The target was a phage tail protein from Pseudomonas, possibly a single domain of it, with this sequence: MANQARGQRDYLLSVAAIRIAPLQDAADLDEATTAEVALLKKWKQYRVAVNRVPDQPDYPLSITWPVEPS

The site was mostly helical, with adjoining loops, and mixed small and hydrophobic side chains with charged ones. The binder was an antibody Fv, which started as: VH: QVQLVQSGAEVRKPGASVTVSCKTSGYTFTEDLAVWVRQAPGQGLEWMGVIFPDDGETYFAQKFKGRVTLTRDTSTSTVFMELSSLRSDDTAIYYCAREKLFLFDGTLVSKVDFWGQGTLVTVSS VL: DIVMTQSPLSLPVTPGEAASISCRSSQSVVDLFGNSVLDWYLQKPGQSPQLLIYLASYRYTGVPHRFSGSGSGTEFTLKISRVEAEDVGVYYCMQKRARPTFGQGTKVEIK

Folding the sequences together gives this model.
Amino acid sequence: MANQARGQRDYLLSVAAIRIAPLQDAADLDEATTAEVALLKKWKQYRVAVNRVPDQPDYPLSITWPVEPS
Amino acid sequence: QVQLVQSGAEVRKPGASVTVSCKTSGYTFTEDLAVWVRQAPGQGLEWMGVIFPDDGETYFAQKFKGRVTLTRDTSTSTVFMELSSLRSDDTAIYYCAREKLFLFDGTLVSKVDFWGQGTLVTVSS
Amino acid sequence: DIVMTQSPLSLPVTPGEAASISCRSSQSVVDLFGNSVLDWYLQKPGQSPQLLIYLASYRYTGVPHRFSGSGSGTEFTLKISRVEAEDVGVYYCMQKRARPTFGQGTKVEIK
Repeated sequence: MANQARGQRDYLLSVAAIRIAPLQDAADLDEATTAEVALLKKWKQYRVAVNRVPDQPDYPLSITWPVEPS
Repeated sequence: QVQLVQSGAEVRKPGASVTVSCKTSGYTFTEDLAVWVRQAPGQGLEWMGVIFPDDGETYFAQKFKGRVTLTRDTSTSTVFMELSSLRSDDTAIYYCAREKLFLFDGTLVSKVDFWGQGTLVTVSS
Repeated sequence: DIVMTQSPLSLPVTPGEAASISCRSSQSVVDLFGNSVLDWYLQKPGQSPQLLIYLASYRYTGVPHRFSGSGSGTEFTLKISRVEAEDVGVYYCMQKRARPTFGQGTKVEIK
């Protein structure tokens, strides 16, 4: 239960990192569109929420996984 | 019925500051962006800057950095643009507009779809 | 800054004729996902600008089908298949790929 939950969390963190990296680079270079900046903010919020899944009251028995940004 | 209603015309002397307000209604204020565009008499449109109303983050055209401040009041769904150190060539109509964020073919994009009525700011000695 | 160059700057037309306005960017206006981030606006005399076309080619809600946009990358065209009297005004392209910039405008008027 906890091992599967940690595995799922680590997977979702890796997906978020892949999605954030090019958006962050574009923002850092002042080359992002406003929509790309908005998407970067959503992915960062998602990544924080995923990282904090173990803080949920019924973890690991009942887990609410954050929903990916579109 | 999305609306952006701007404050009234302003007259200022060179060196002063001016604030234009933009009250929004008909949409969730924090979900979309607010853009400011100006137009000098007989001239084209000039993008000035944008504010993210949820966290207050702002971006500006290079020409306006240091003179423009964008703020918002989420409790009244209102955006404010302050232009300082006014010069005569700042005489223009100032527009606020909504930049709507939306999904298009699975990607996040935007469109500037609703505009305020414009506010004439006249700078003269 | 990305420079947007419109042509022509003035376009007198006879009602019922087609009109074509071009817009060229100094750099690509394609975002990280392949979208051409280029809009077209009409400003009728004495009015605020209104959105006609977004993402180079998609008509905004309520815009008549006589308006069409095309192009990608750095070259864009707005066409009006049959100009009507209500189409008089100044047309602007705007890129939103970077800090947004407008073209100079194209004044369409009835001759």

Binder residues are marked HC (heavy chain) or LC (light chain) and numbered sequentially along each chain, rather than by an antibody scheme. Every structure and binding outcome here was computed, not measured. Each candidate was made from the current lead, initially the starting design.

The HC E99K variant was predicted to engage the target far less strongly than the starting design did. The glutamate, in CDR-H3, had hydrogen-bonded to target T34, and with lysine no reliable pose emerged. Lysine is longer, oppositely charged and unable to accept a hydrogen bond from threonine, any of which could have mattered.

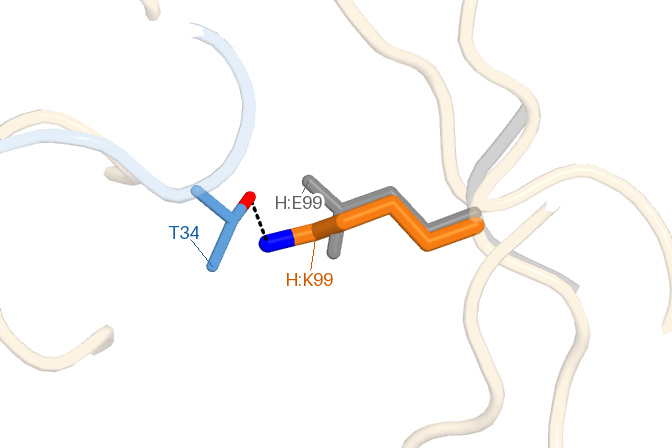
HC E99K beside target T34, with the old side chain in gray, the new one in orange and the target in blue. These views use one predicted model apiece and draw its polar contacts as dashes; some don't hold up in repeat predictions, and the text doesn't count them.

Modelled with the target, HC F52R seemed a far weaker binder. This CDR-H2 phenylalanine had rested against target T34, V37, A38 and K41, along one helical face. The variant could not be placed with confidence, suggesting that a flexible cation was a poor substitute for a ring lying on nonpolar groups beside a lysine.

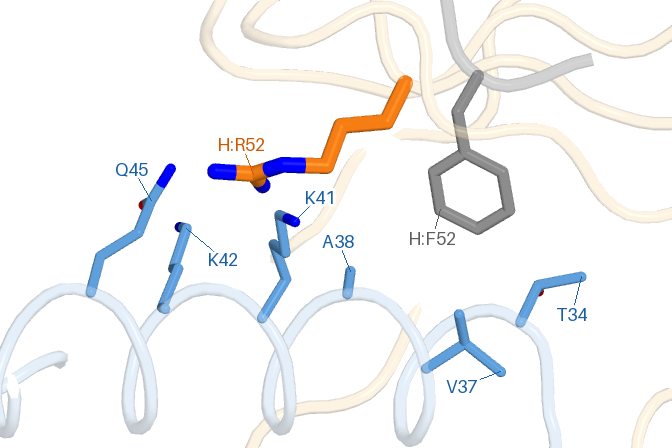
HC F52R with target T34, V37, A38, K41, K42 and Q45.

When HC L101Y/LC R99Q was made, predicted binding became far worse. HC L101 in CDR-H3 had covered target A35 and A38, while LC R99 in CDR-L3 had formed a salt bridge with target D30. No dependable complex was obtained, so crowding by tyrosine could not be distinguished from loss of the charge pair.

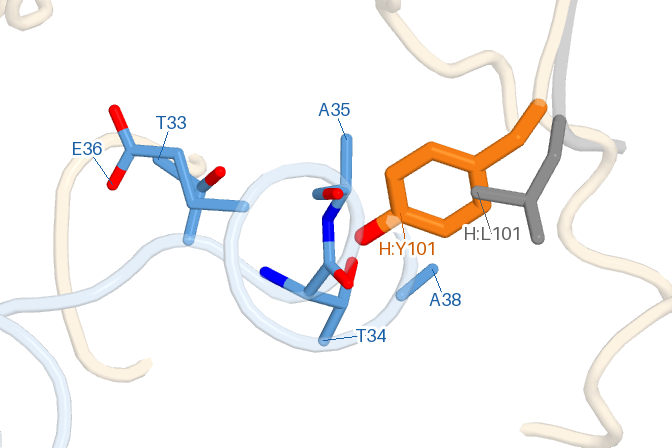
HC L101Y, superimposed on the earlier design's pose, near target T34, A35 and A38.

HC L103T/HC L108F/LC R99P was compared with the current lead, and its predicted binding was judged better. In CDR-H3, HC T103 replaced packing against target S70 with a hydrogen bond to its backbone. HC F108 kept leucine's contacts with target A35, A38 and L39 and also reached K42. LC P99 gave up the salt bridge to target D30, while at target E31 a backbone hydrogen bond from LC R97 gave way to packing by LC A98. The broader ring and new polar contact plausibly helped, though no mutation was isolated. All three were carried forward.

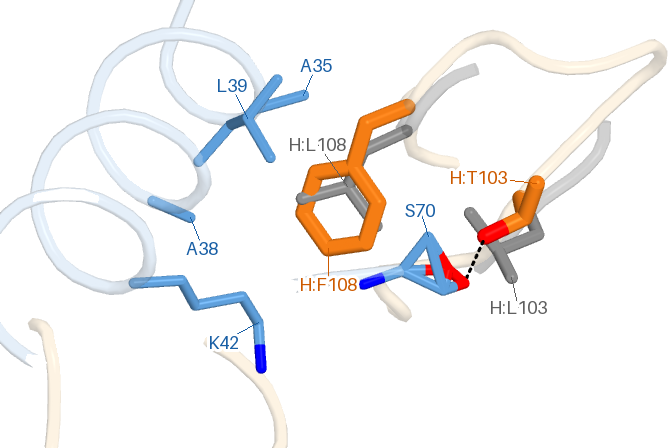
HC L108F/HC L103T with target A35, A38, L39, K42 and S70.

For HC T103I, computed binding was likely worse than that of the current lead. Isoleucine still touched target S70 but had no hydroxyl to bond with its backbone. Since both side chains are beta-branched, the lost hydrogen bond was the simplest explanation, and threonine stayed.

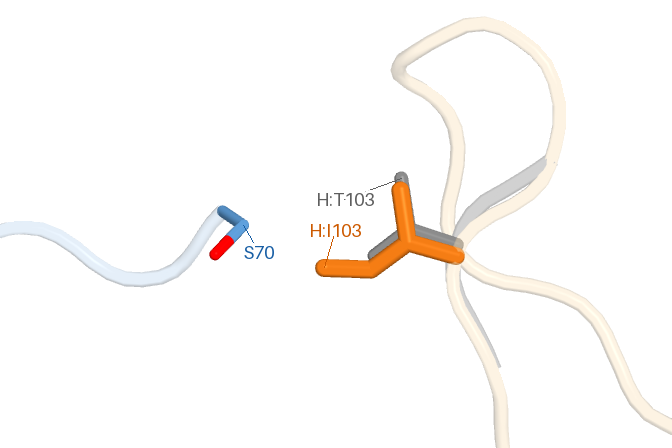
HC T103I beside target S70.

The HC Y59R/HC T103F/LC D31E candidate was predicted to engage the target less strongly than the current lead. In CDR-H2, arginine only grazed target V37, against which tyrosine had packed. HC F103 exchanged the hydrogen bond for packing on target P69 and S70, and LC E31 in CDR-L1 kept a negative charge near target E36. Contacts of LC F33 with target L39 and LC A98 with target E31 disappeared, although HC F52 gained target T34. The cost could have been shared among these changes.

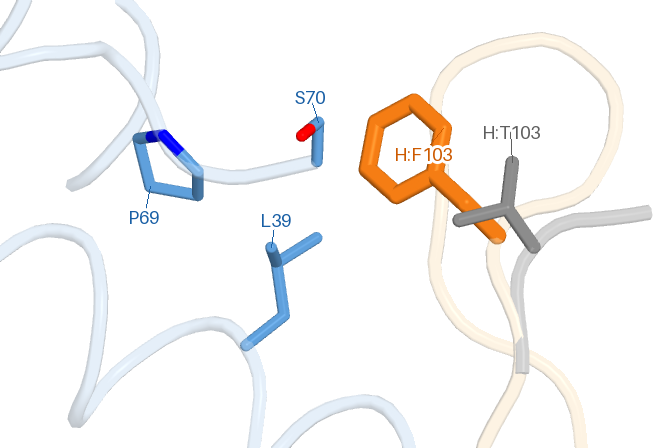
HC T103F with target L39, P69 and S70.

In the modelled complex, HC E57S/HC F108E/HC V109I appeared to be a weaker binder. Serine in CDR-H2 reduced a salt bridge with target K41 to a hydrogen bond. HC E108 paired with target K42 and still touched A35 and L39, but lost A38, while HC I109, like valine, hardly reached target A35. The new charge pair apparently did not make up for what was removed.

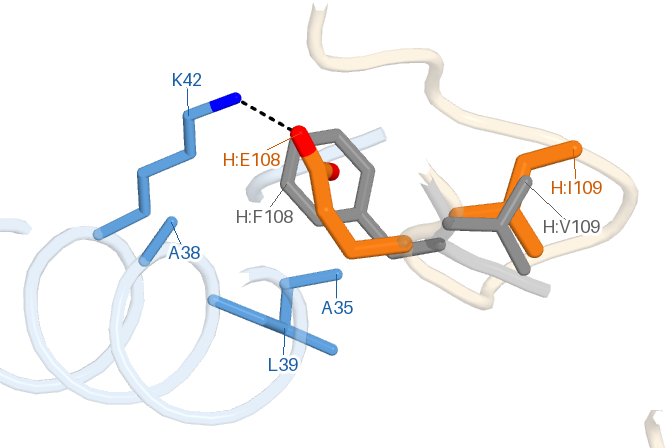
HC F108E/HC V109I with target A35, A38, L39 and K42.

With HC L33R/HC F108Y/LC D31T, the antibody was expected to bind far worse. HC L33 in CDR-H1 had skimmed target T34, HC F108 had covered a largely nonpolar patch, and LC D31 had sat near target E36. Removing that like-charge pairing might have been outweighed by a bulky cation or an added hydroxyl, but without a trustworthy pose the cause remained open.

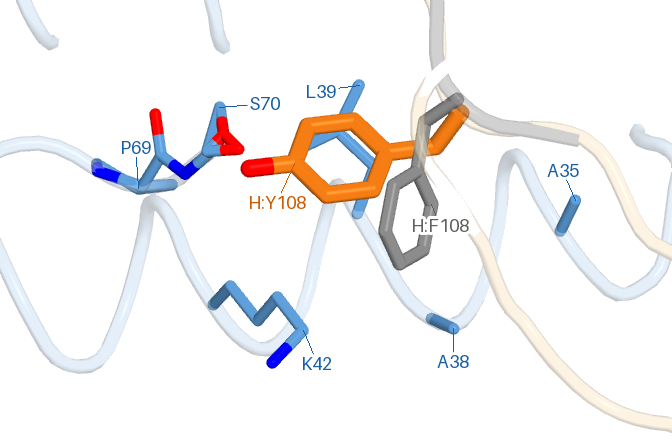
HC F108Y, overlaid on the earlier design's pose, with target A35, A38, L39 and K42.

HC L33D/HC L101M was assessed against the current lead, and its computed binding was judged far worse. The two leucines had lain by target T34, A35 and A38, and the variant had no well-defined placement. A carboxylate is costly to shield from water and methionine lacks leucine's branched shape, so either could have been unsuitable here.

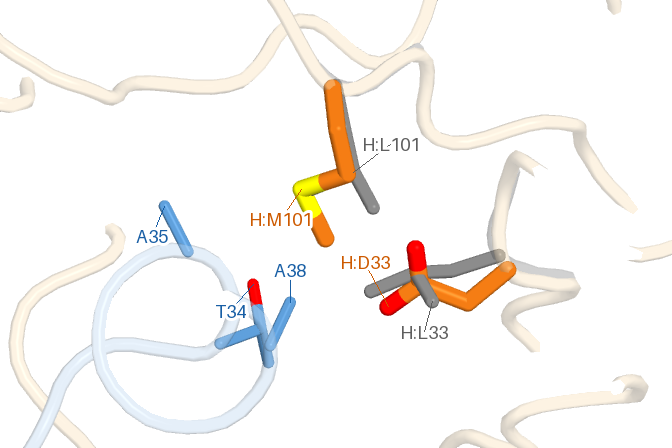
HC L101M/HC L33D with target T34, A35 and A38.

The binding prediction for HC F52N/HC F108R/LC L32F was far poorer than for the current lead. Both HC rings had lain on the target helix around A38, while LC L32 in CDR-L1 had contacted target L23 and E36 and made a backbone hydrogen bond to the latter. No credible pose remained. Losing two aromatic surfaces was a plausible cause, although the larger LC residue could also have interfered.

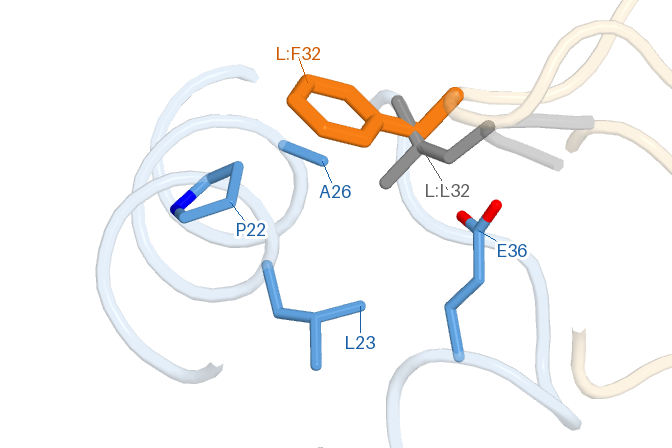
LC L32F with target P22, L23, A26 and E36.

The HC F52Y/HC S110T variant engaged the target less strongly in the prediction than the current lead did. Tyrosine kept the ring's contacts and added packing and a backbone hydrogen bond at target T34, which HC E99 also packed against. HC T110 in CDR-H3 settled onto target A35. However, HC F108 lost target A35 and A38 while gaining S70, suggesting that the local gains had displaced more useful packing.

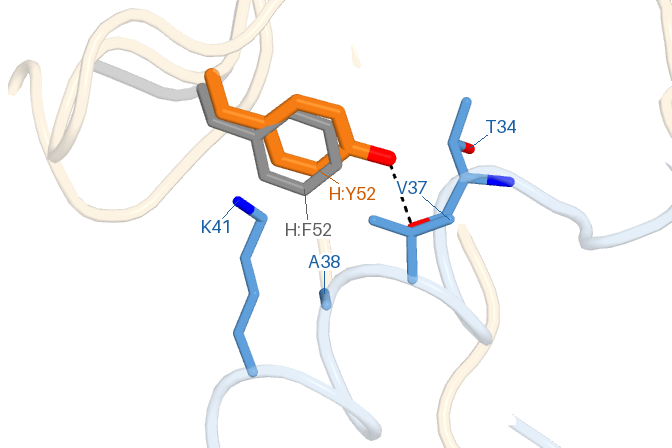
HC F52Y with target T34, V37, A38 and K41.

Modelled in complex, LC A98P seemed a stronger binder. Alanine in CDR-L3 had touched target E31, and proline extended this contact to A32 in the same loop. Its ring offered more nonpolar surface and probably restrained the backbone next to LC P99. This candidate became the current lead.

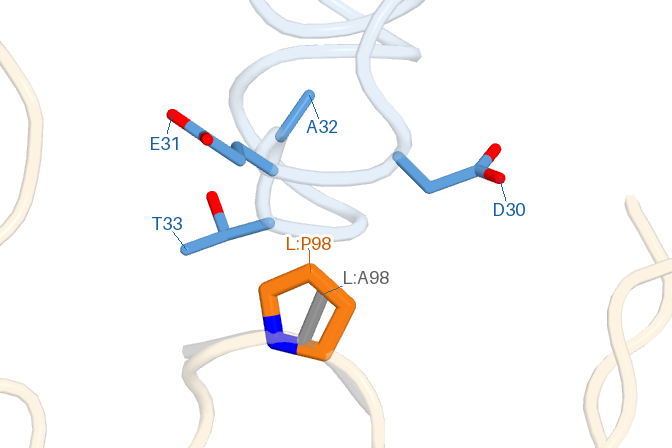
LC A98P with target D30, E31, A32 and T33.

Once HC L33F/LC P98A was introduced, binding was predicted to be far worse. The return to alanine gave up target A32. HC F33 reached target A38 as well as T34, but HC E99 now merely packed against T34 instead of hydrogen-bonding to it, and HC F108 lost target A35. The reversion undid a known gain, and the size of the fall suggested that the bulky ring had also disturbed its neighbours.

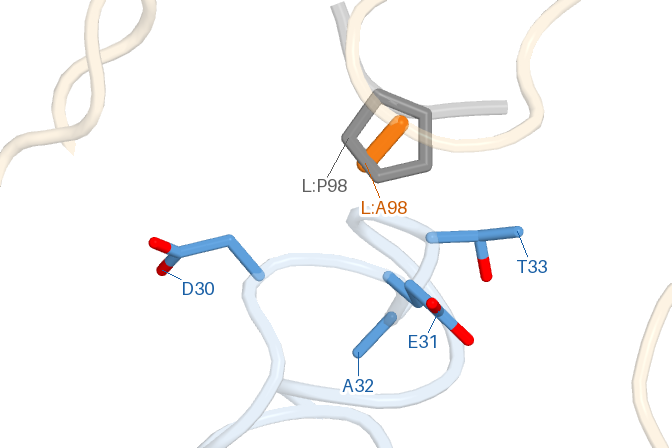
LC P98A with target D30, E31, A32 and T33.

HC Y59F/LC D31E was weighed against the current lead, and its predicted binding was judged about equivalent. Phenylalanine lay against target V37 as tyrosine had, implying that the hydroxyl mattered little, and glutamate preserved the like-charge pairing with target E36. New contacts from LC F33 to target L23 and LC P98 to target T33 brought no evident benefit. Neither mutation was kept.

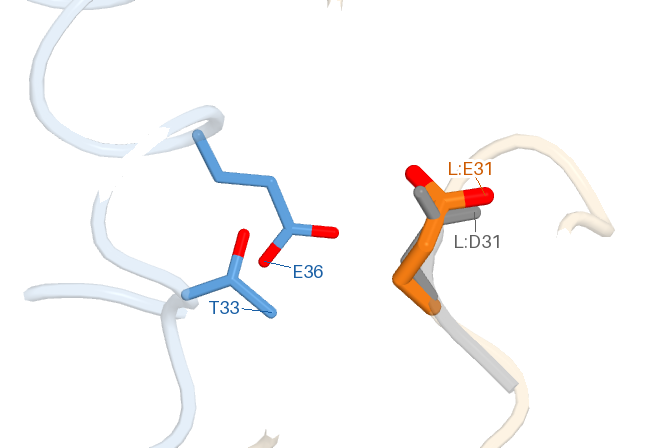
LC D31E with target T33 and E36.

For HC D54E/HC K111A, computed binding was likely better than that of the current lead. The longer acid in CDR-H2 just brushed target Q45, neither residue at HC position 111 in CDR-H3 made a lasting target contact, and HC L33 loosened from target T34. The contacts did not explain the gain. Removing a positive charge might have eased the approach to the target's lysines, but this was untested. Both mutations were carried forward.

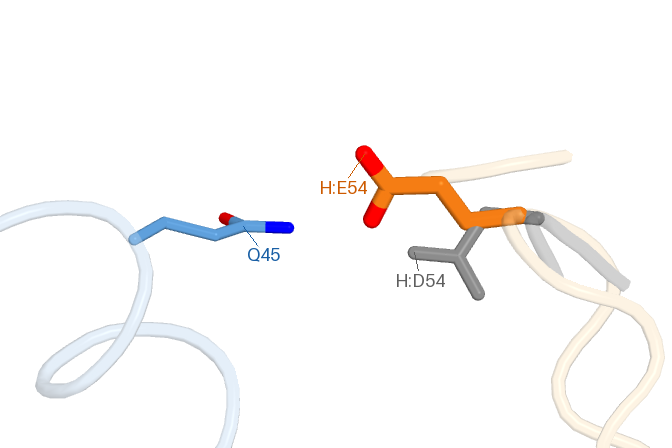
HC D54E beside target Q45.

The HC D55N/HC Y59F/LC F33W candidate was predicted to engage the target far less strongly than the current lead. Neutral asparagine in CDR-H2 lost the salt bridge to target K41 and scarcely reached it. HC F59 retained target V37, and tryptophan in CDR-L1 spread from target L39 onto L23 and E36 as well. Because HC Y59F had seemed tolerated earlier, the lost charge pair or the bulky indole was the likelier cause.

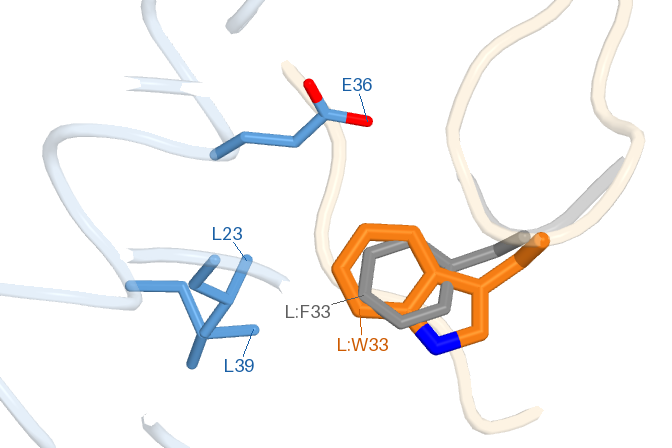
LC F33W with target L23, E36 and L39.

As modelled, HC E54D/HC V109I/HC S110T appeared to bind more weakly. The shorter acid withdrew from target Q45, and HC I109 remained marginal. HC T110 again packed on target A35, while both HC L101 and HC F108 lost that residue. Both candidates carrying HC S110T had thus pulled HC F108 off target A35, hinting at competition for a small surface, although the mutation was never tested alone.

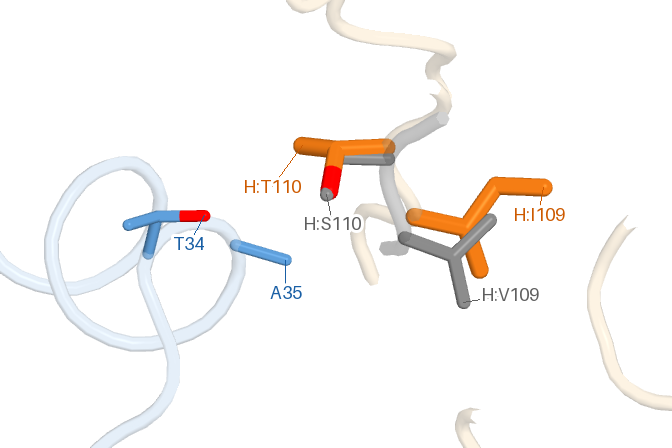
HC S110T/HC V109I with target T34 and A35.

With HC L33T/HC F52Y/HC V109D in place, the antibody was expected to bind worse. HC T33, HC Y52 and HC E99 all packed against target T34, and the tyrosine again bonded to its backbone. HC D109 stayed at the fringe of target A35. Meanwhile HC L101 lost target A35 and HC F108 lost target A38, so closer contact with the threonine apparently came at the expense of the alanines.

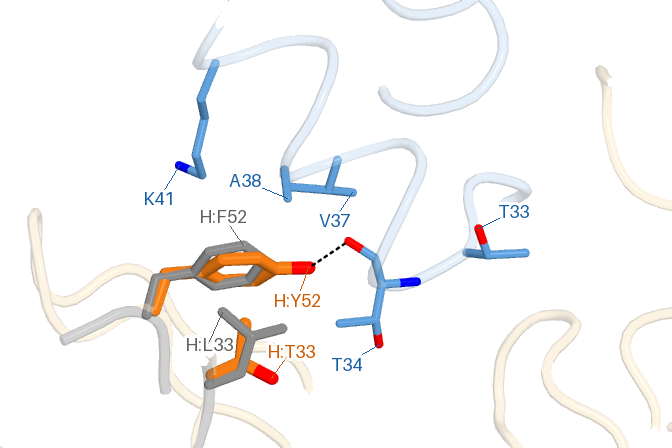
HC F52Y/HC L33T with target T33, T34, V37, A38 and K41.

The best design overall carried HC D54E/HC L103T/HC L108F/HC K111A/LC A98P/LC R99P. It was predicted to bind far better than the starting design, with a confidently modelled interface. Its sequence was: VH: QVQLVQSGAEVRKPGASVTVSCKTSGYTFTEDLAVWVRQAPGQGLEWMGVIFPEDGETYFAQKFKGRVTLTRDTSTSTVFMELSSLRSDDTAIYYCAREKLFTFDGTFVSAVDFWGQGTLVTVSS VL: DIVMTQSPLSLPVTPGEAASISCRSSQSVVDLFGNSVLDWYLQKPGQSPQLLIYLASYRYTGVPHRFSGSGSGTEFTLKISRVEAEDVGVYYCMQKRPPPTFGQGTKVEIK

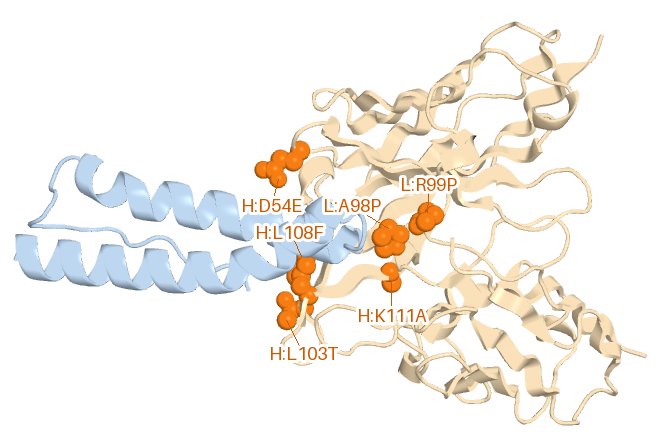
The whole final complex, with the target in pale blue, the binder in pale orange and side chains that differ from the start as orange spheres.

The predictions favored a binder that covered the target helix from T34 to K42 with nonpolar side chains and supplied partners for its polar groups. The covering came from phenylalanines at HC 52 and HC 108, leucine at HC 101 and an aromatic ring at HC 59 over target V37. HC E99 hydrogen-bonded to target T34, and the acids HC D55 and HC E57 paired with target K41. Alongside them, LC L32 and LC F33 covered target L23, E36 and L39, and proline at LC 98 suited the target loop at E31 and A32. Threonine was preferred to isoleucine at HC 103, although its bond to target S70 was not among the final design's steady contacts.

The predictions most clearly disfavored lysine at HC 99 and arginine at HC 52. On the less direct evidence of combined mutations, they also argued against charged or bulky residues at HC 33, polar or charged replacements at HC 108, substitution of HC L101 and neutralizing the partners of target K41. Extra contacts brought no predicted advantage when they came with the loss of HC L101 or HC F108 packing on target A35 and A38.